The target is an ECF-type RNA polymerase sigma factor from an unclassified Pedobacter.

Target sequence: MEKTYWNSFVNGDQKAFEMLYNIHFDALVGYAGKFSSDVPFIEEAVQDLFVKLWQNRANLKRPESLKYYLFKALRNTIYNKLKSSALEVYVGDEADMIAFDLSADLADAEGPHEDWNVLSHKFMGNLTDRQKEAVYLFYVEEMSYKEIADLLQIKVGGTYKLIYRAMAGIREQARDFESQAGNVHLVPKG

Starting minibinder sequence: MKSREEILEEAIEELGKRAEERFKEAQKKFGKPYTEEDEIAHNILYDFAKAYLEYRREKRKEKKEQ

Computed backbone of the complex, before any changes:
């Protein structure tokens, strides 16, 4: 189905293009929202991505994962826009200069536990920005280790280490929470 | 016949199982055992992913109904 829309889109079918846009828009906006709380900026970045996709459609090879392709392109677009508006951020390792913020969405989300805001901040708050991004891409967007590695511009083993270390940090926080709280159990989901 | 909500809940639950299986495969490749503590951490991450996806879906529904 998405493969069919891609073939039609490359041949100039505007309705197929709109279908691809509608399929991916919410996930792309959600991902961009982790980098910035400026909704107009986020929506402009996603729109600019699709304008470029349309303009270059004749030269594009069909990617094995369109979602991954769009996320990589969006990430590059956001980094370019944020770095261009702050000249000092282009010095050194630019990847480490842009935060990846899960806290706003988690604070507004209705979680599985009445102490959700406390639990979300406790378990996720100590992760590094790269660990947060790797975990988000892995669990929420279901990207492979290879896709995440390429998107973050690191080795595949590096992706494993990011997720493994994020897991270790969460395990430490879970032990601390259960030790202090006493009555709260982290119920397994099957 | 399953409701739309039941179908979505099953899909989200399957997401957690797939994530755990993918992590177990990677752990084997890197020579690490899968522990009970790893399972606890995965359940926490699954709860975050589930809550976020349900929140995003509810925001989408509110937008459309306006």
């Amino acid at each position: 189905m998405e493969k069919t829309y891609w073939n039609s889109f490359v041949n100039g079918d505007q309705k197929a293009f709109e279908m691809l846009y509608n399929i991916h828009f919410d996930a792309l906006v959600g991902y961009a929202g982790k980098f910035s709380s400026d909704v107009p900026f986020i929506e402009e970045a996603v729109q600019d991505l699709f304008v470029k996709l349309w303009q270059n459609r004749a030269n594009l090879k069909r990617p094995e994962s369109l979602k991954y392709y769009l996320f990589k392109a969006l990430r590059n677009t956001i980094y370019n826009k944020l770095k261009s508006s702050a000249l000092e951020v282009y010095v050194g390792d630019e990847a480490d200069m842009i935060a990846f913020d899960l806290s706003a969405d988690l604070a507004d989300a209705e979680g599985p536990h009445e102490d959700w805001n406390v639990l979300s901040h406790k378990f996720m708050g100590n992760l590094t920005d790269r660990q947060k991004e790797a975990v988000y891409l892995f669990y929420v967007e279901e990207m492979s280790y290879k896709e995440i590695a390429d998107l973050l511009q690191i080795k595949v083993g590096g992706t494993y280490k990011l997720i493994y270390r994020a897991m270790a940090g969460i395990r430490e926080q879970a032990r601390d929470f259960e030790s202090q709280a006493g009555n709260v159990h982290l119920v397994p989901k099957g | 016949m399953k409701s739309r909500e039941e179908i979505l809940e099953e899909a989200i639950e399957e997401l957690g199982k797939r994530a755990e299986e993918r992590f177990k495969e990677a752990q084997k490749k890197f020579g690490k055992p899968y522990t009970e503590e790893d399972e606890i951490a995965h359940n926490i991450l699954y709860d975050f992913a589930k809550a976020y996806l349900e929140y995003r879906r509810e925001k989408r529904k509110e937008k459309k109904e306006q």

Every structure and outcome described here is a model prediction, not an experimental result.

With A41R, in the binder's second helix, binding was expected to decrease relative to the starting design, which served as the reference. A41 had rested against target M167, and the variant could not be placed with confidence. A long, charged arginine probably did not fit where a methyl group had sufficed.

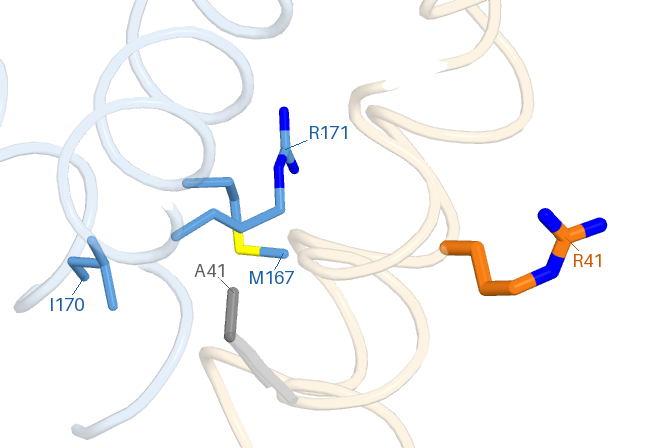
A41R overlaid on the earlier design's pose near target M167, I170 and R171, with the old side chain gray, the new one orange and target residues blue. Throughout, dashed lines are the polar contacts of just the one model drawn; the discussion ignores those that don't recur across predictions.

In the F30Y variant, the predicted interaction was weakened. F30, in the first helix, had packed against target G157 and Y160. The added hydroxyl may have been hard to accommodate there, but no reliable pose emerged to show this.

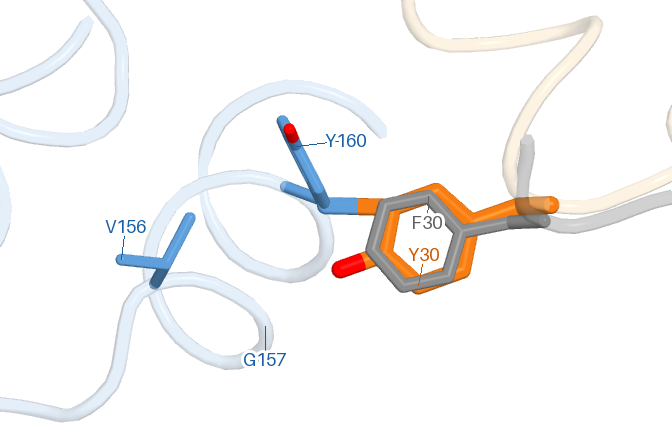
F30Y beside target V156, G157 and Y160.

The variant combining R18K and A49V was predicted to bind more weakly than the reference. R18, in the first helix, had formed a salt bridge with target E142, while A49, in the second, lay against target Y139. Lysine has less reach than arginine and valine more bulk than alanine, but the pose was uncertain and neither mutation was tested alone.

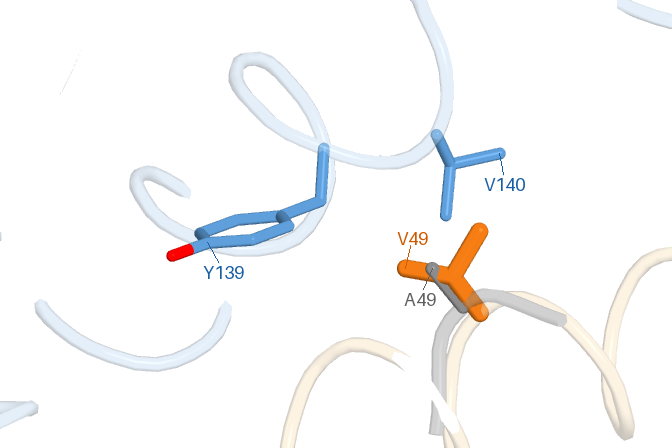
A49V beside target Y139 and V140.

Under Y52E, in the second helix, predicted affinity went up sharply. The tyrosine had hydrogen-bonded to target K34 and Y136. Glutamate kept the bond to Y136 and the packing against target Y136 and V140, and it formed a salt bridge with K34. That charge pairing plausibly outweighed the nearby negative charge of target D105, although contacts also shifted elsewhere. This variant became the reference.

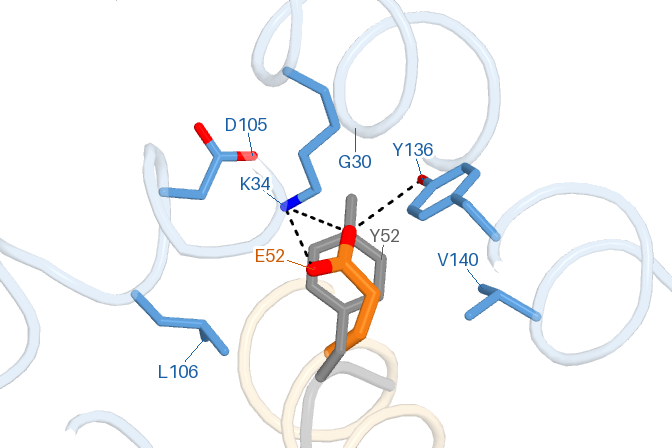
Y52E among target K34, D105, Y136 and V140.

Under E37K, modelled binding was far worse. E37, early in the second helix, had packed against target R171 and formed a salt bridge with target R175. Lysine still touched R171 but put a positive charge near R175, likely turning attraction into repulsion.

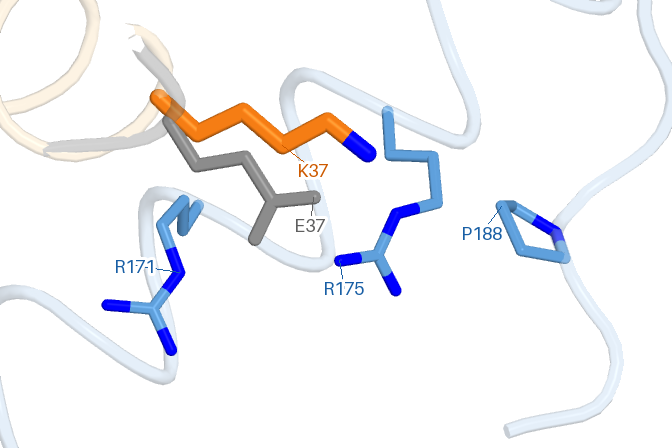
E37K beside target R171, R175 and P188.

With E37I, binding was expected to fall far below that of the reference. No dependable pose was found. Isoleucine offers no charge to target R171 and R175, which suggested that merely avoiding repulsion was not enough at this position.

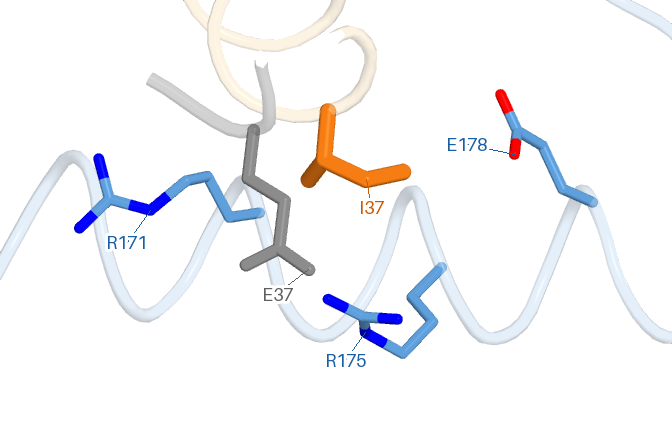
E37I beside target R171, R175 and E178.

In the E54S variant, the predicted interaction was greatly weakened. Neither side chain at this second-helix position made a steady contact with the target, so the contacts did not explain the loss. Serine favors helices less than glutamate does, and an effect on the binder's own fold was one possibility.

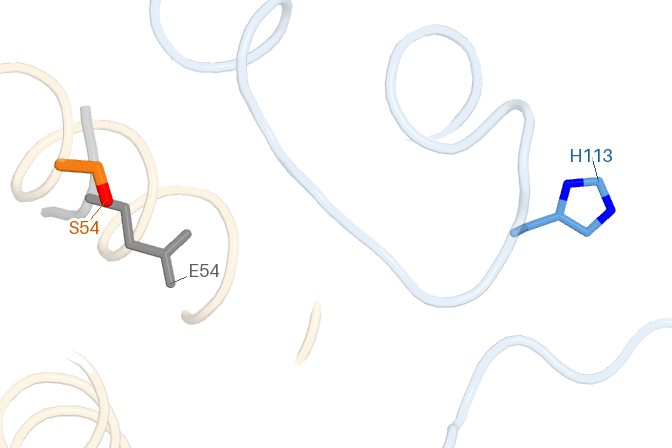
E54S with target H113.

The variant carrying F30A and K32I was computed to be a weaker binder than the reference. Alanine gave up the packing of F30 against target Y160, while isoleucine, in the loop between the binder's helices, touched target Y164 as lysine had. The missing ring was a plausible cause, though the two mutations were not separated.

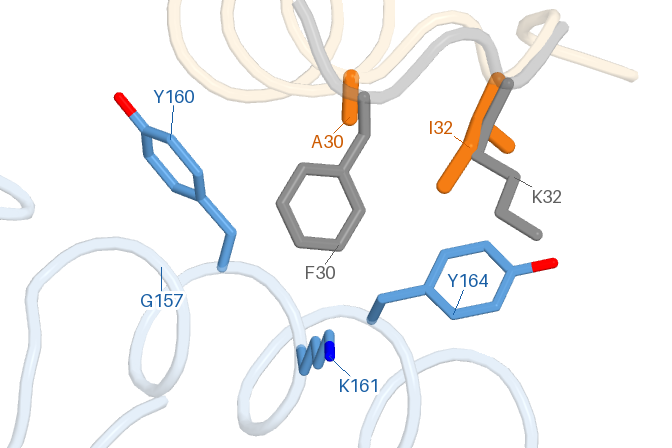
F30A and K32I near target G157, Y160, K161 and Y164.

Under E13R and K50D, one in each helix, predicted affinity dropped steeply. E13 had only grazed target G190, and K50 and both replacements had no lasting target contact. Elsewhere, binder R22 lost its hydrogen bonds to the backbone of target F138 and M143, and binder E52 lost its bond to target Y136. The two charge reversals may therefore have acted indirectly, by shifting how the helices sat.

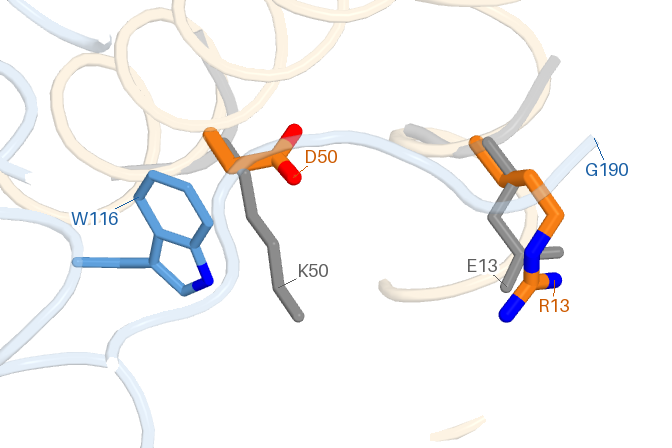
E13R and K50D with target W116 and G190.

Under I44E, in the second helix, modelled binding was worse. Glutamate lay against target F123 and I170, just as isoleucine had. Keeping the same neighbors did not mean keeping the same chemistry: a carboxylate on this hydrophobic patch probably shed water without gaining a charged partner.

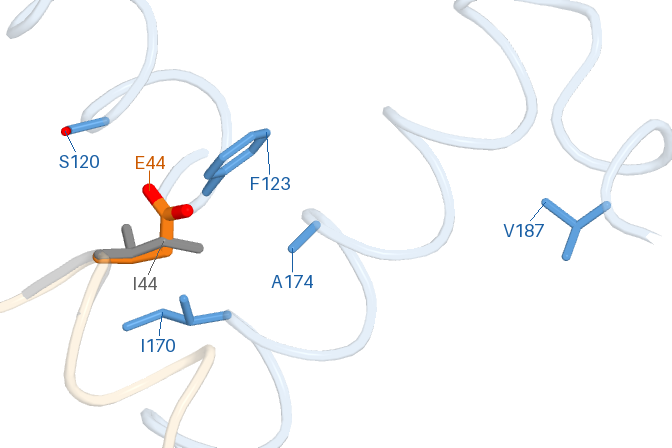
I44E beside target S120, F123 and I170.

With E37D, binding was expected to stay about level with the reference, which was retained. The shorter aspartate still packed against target R171 but lost the salt bridge to target R175. Taken with the lysine and isoleucine variants, this suggested that a negative charge near these arginines mattered more than that particular bridge.

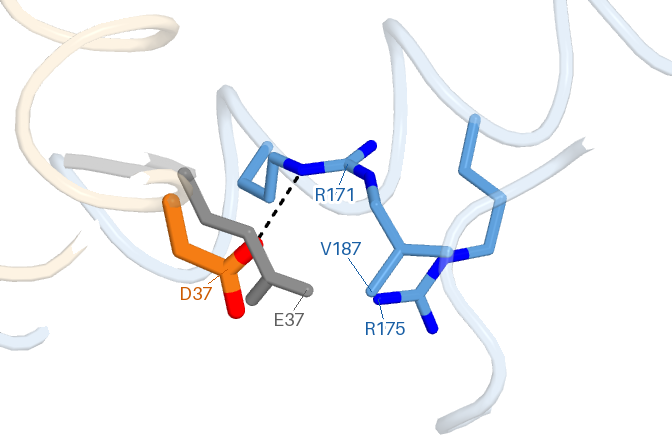
E37D beside target R171, R175 and V187.

In the L15R variant, the predicted interaction was essentially preserved. L15, in the first helix, had packed against target E142. Arginine kept that contact and added a salt bridge to E142 and a hydrogen bond to the backbone of target V140. The cost of removing water from these polar groups may have offset the new bonds, and the mutation was not carried forward.

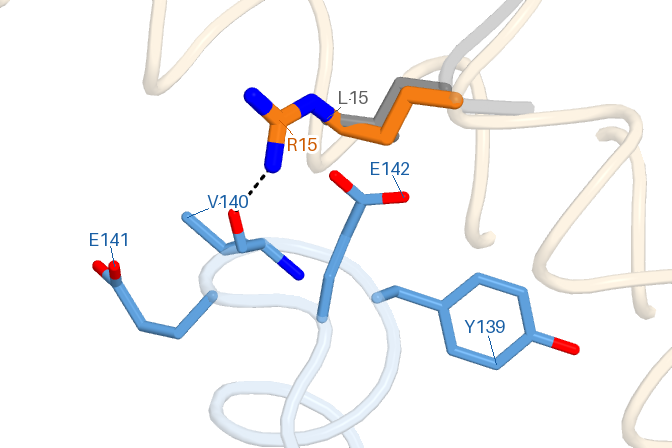
L15R beside target Y139, V140, E141 and E142.

The variant with L45A and K63R, both in the second helix, was predicted to be a stronger binder than the reference. L45 had packed against target V135, Y139 and I170, whereas alanine touched target Y139 and M167, and binder A49 settled against Y139. Near the binder's C-terminus, K63 had paired with target E43; arginine instead paired with target D26 and packed against target F25. Either a closer helix fit or the new arginine contacts could have helped. Both mutations entered the reference.

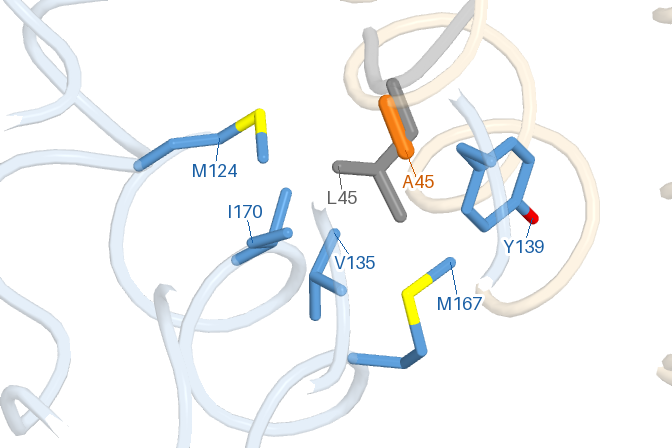
L45A among target M124, V135, Y139, M167 and I170.

Under F23L, in the first helix, predicted affinity went up. In the reference, F23 packed only against target M167. Leucine kept that contact and also reached target F138, so a smaller, more flexible hydrophobic side chain apparently suited this surface better than a flat ring. This variant became the reference.

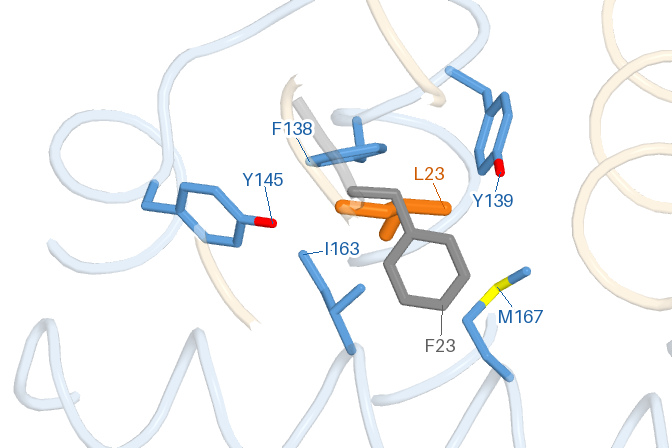
F23L beside target F138, Y139, I163 and M167.

Under F48Y, in the second helix, modelled binding was about the same, and the reference stood. F48 had packed against target L102, H121, M124, Y136 and V140. Tyrosine traded H121 for target L106 and hydrogen-bonded to the backbone of L102. The ring seemed to do most of the work, with the new bond perhaps just paying for the burial of a hydroxyl.

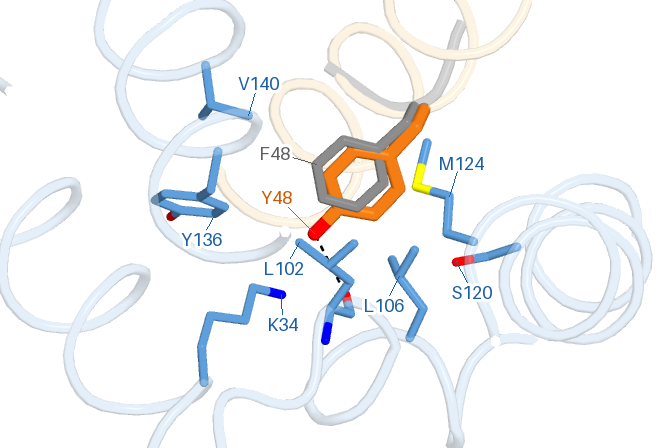
F48Y among target L102, L106, M124, Y136 and V140.

With A45L and D47E, both in the second helix, binding was expected to remain about level, and neither was kept. The restored leucine touched target V135 and I170 as well as Y139. Glutamate packed against target W116, whereas aspartate had only brushed target N117 and S120. This hinted that alanine was not essential at position 45, although opposing effects could have cancelled.

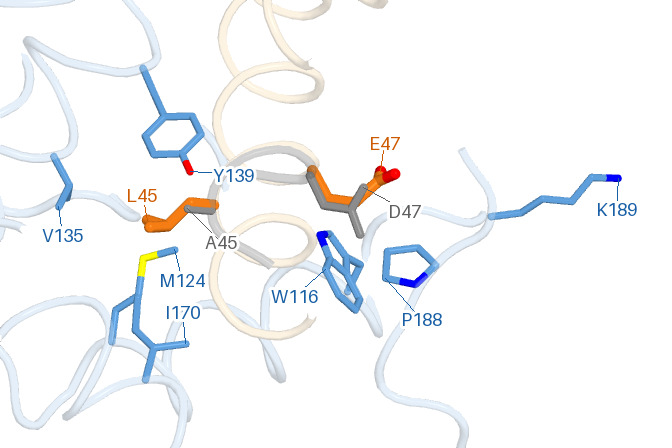
A45L and D47E near target W116, V135, Y139 and I170.

In the variant pairing D47E with L53K, also in the second helix, the predicted interaction was greatly weakened. This time E47 made no steady target contact. Lysine touched target V140, as leucine had, and added a salt bridge with target E142, while binder L23 and Q27 lost their packing against target F138 and Y164, respectively. A charge on hydrophobic V140 may have been costly, but L53K was never tested alone.

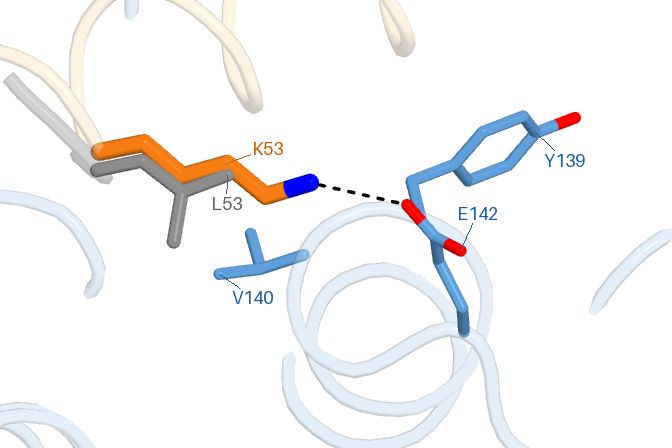
L53K beside target Y139, V140 and E142.

The A51P variant was predicted to bind far more weakly than the reference. A51 had rested against target N117, and the variant had no trustworthy pose. Proline lacks the backbone NH needed for helical hydrogen bonding, so it probably distorted the second helix in the middle of the binding face.

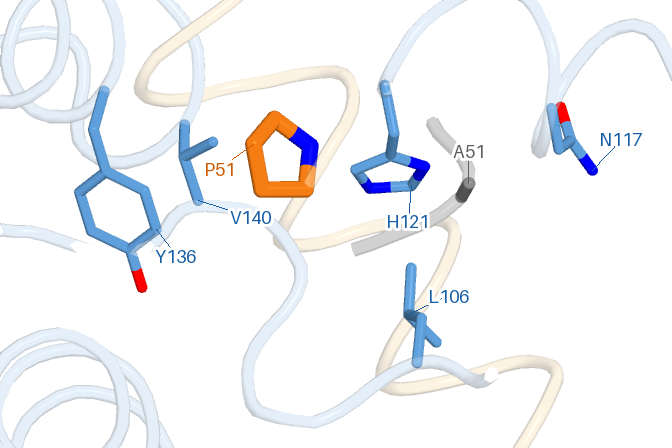
A51P overlaid on the earlier design's pose near target L106, N117, H121 and Y136.

The best design overall carried F23L, L45A, Y52E and K63R. It was predicted to bind far better than the starting design, with a confidently modelled interface.

Final sequence: MKSREEILEEAIEELGKRAEERLKEAQKKFGKPYTEEDEIAHNIAYDFAKAELEYRREKRKERKEQ

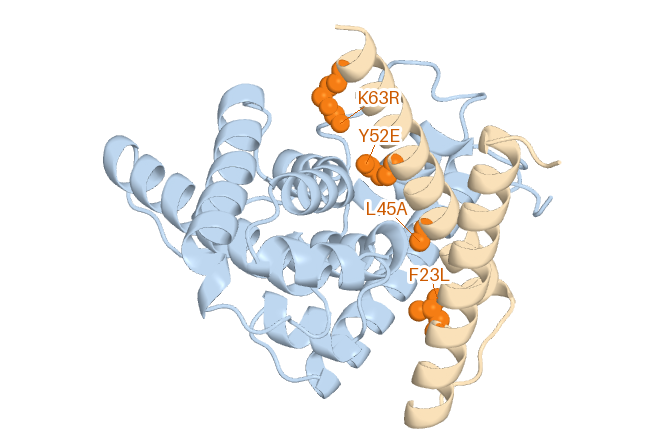
The final complex, with the target pale blue, the binder pale orange and the side chains that differ from the start as orange spheres.

Against this target, the predictions favor a hydrophobic center with well-matched side chains. The binder needs a nonpolar residue at 44 for target F123 and I170, and an aromatic ring at 48 for target M124, Y136 and V140. Leucine is preferred to phenylalanine at 23, against target F138 and M167, while phenylalanine suits 30, against target Y160. Alanine is the supported choice at 41 and 51 and, less certainly, at 49, as is leucine at 53. Position 45 appears to accept alanine or leucine.

Around that center, the predictions favor complementary charges. Glutamate at binder position 52, facing target K34, gave the largest predicted gain, and position 37 calls for an acidic residue near target R171 and R175. The best design also pairs binder R18 with target E142, and binder R60 and R63 with target D26, though their separate contributions were not established.

The predictions argue against charge on the hydrophobic patch at 44, a bulky residue at 41, a positive or hydrophobic one at 37, and proline within the binding helix. They also counsel care at binder positions 13, 50 and 54, where variants fared poorly despite little direct contact with the target. Extra hydrogen bonds and salt bridges did not by themselves guarantee better predicted binding.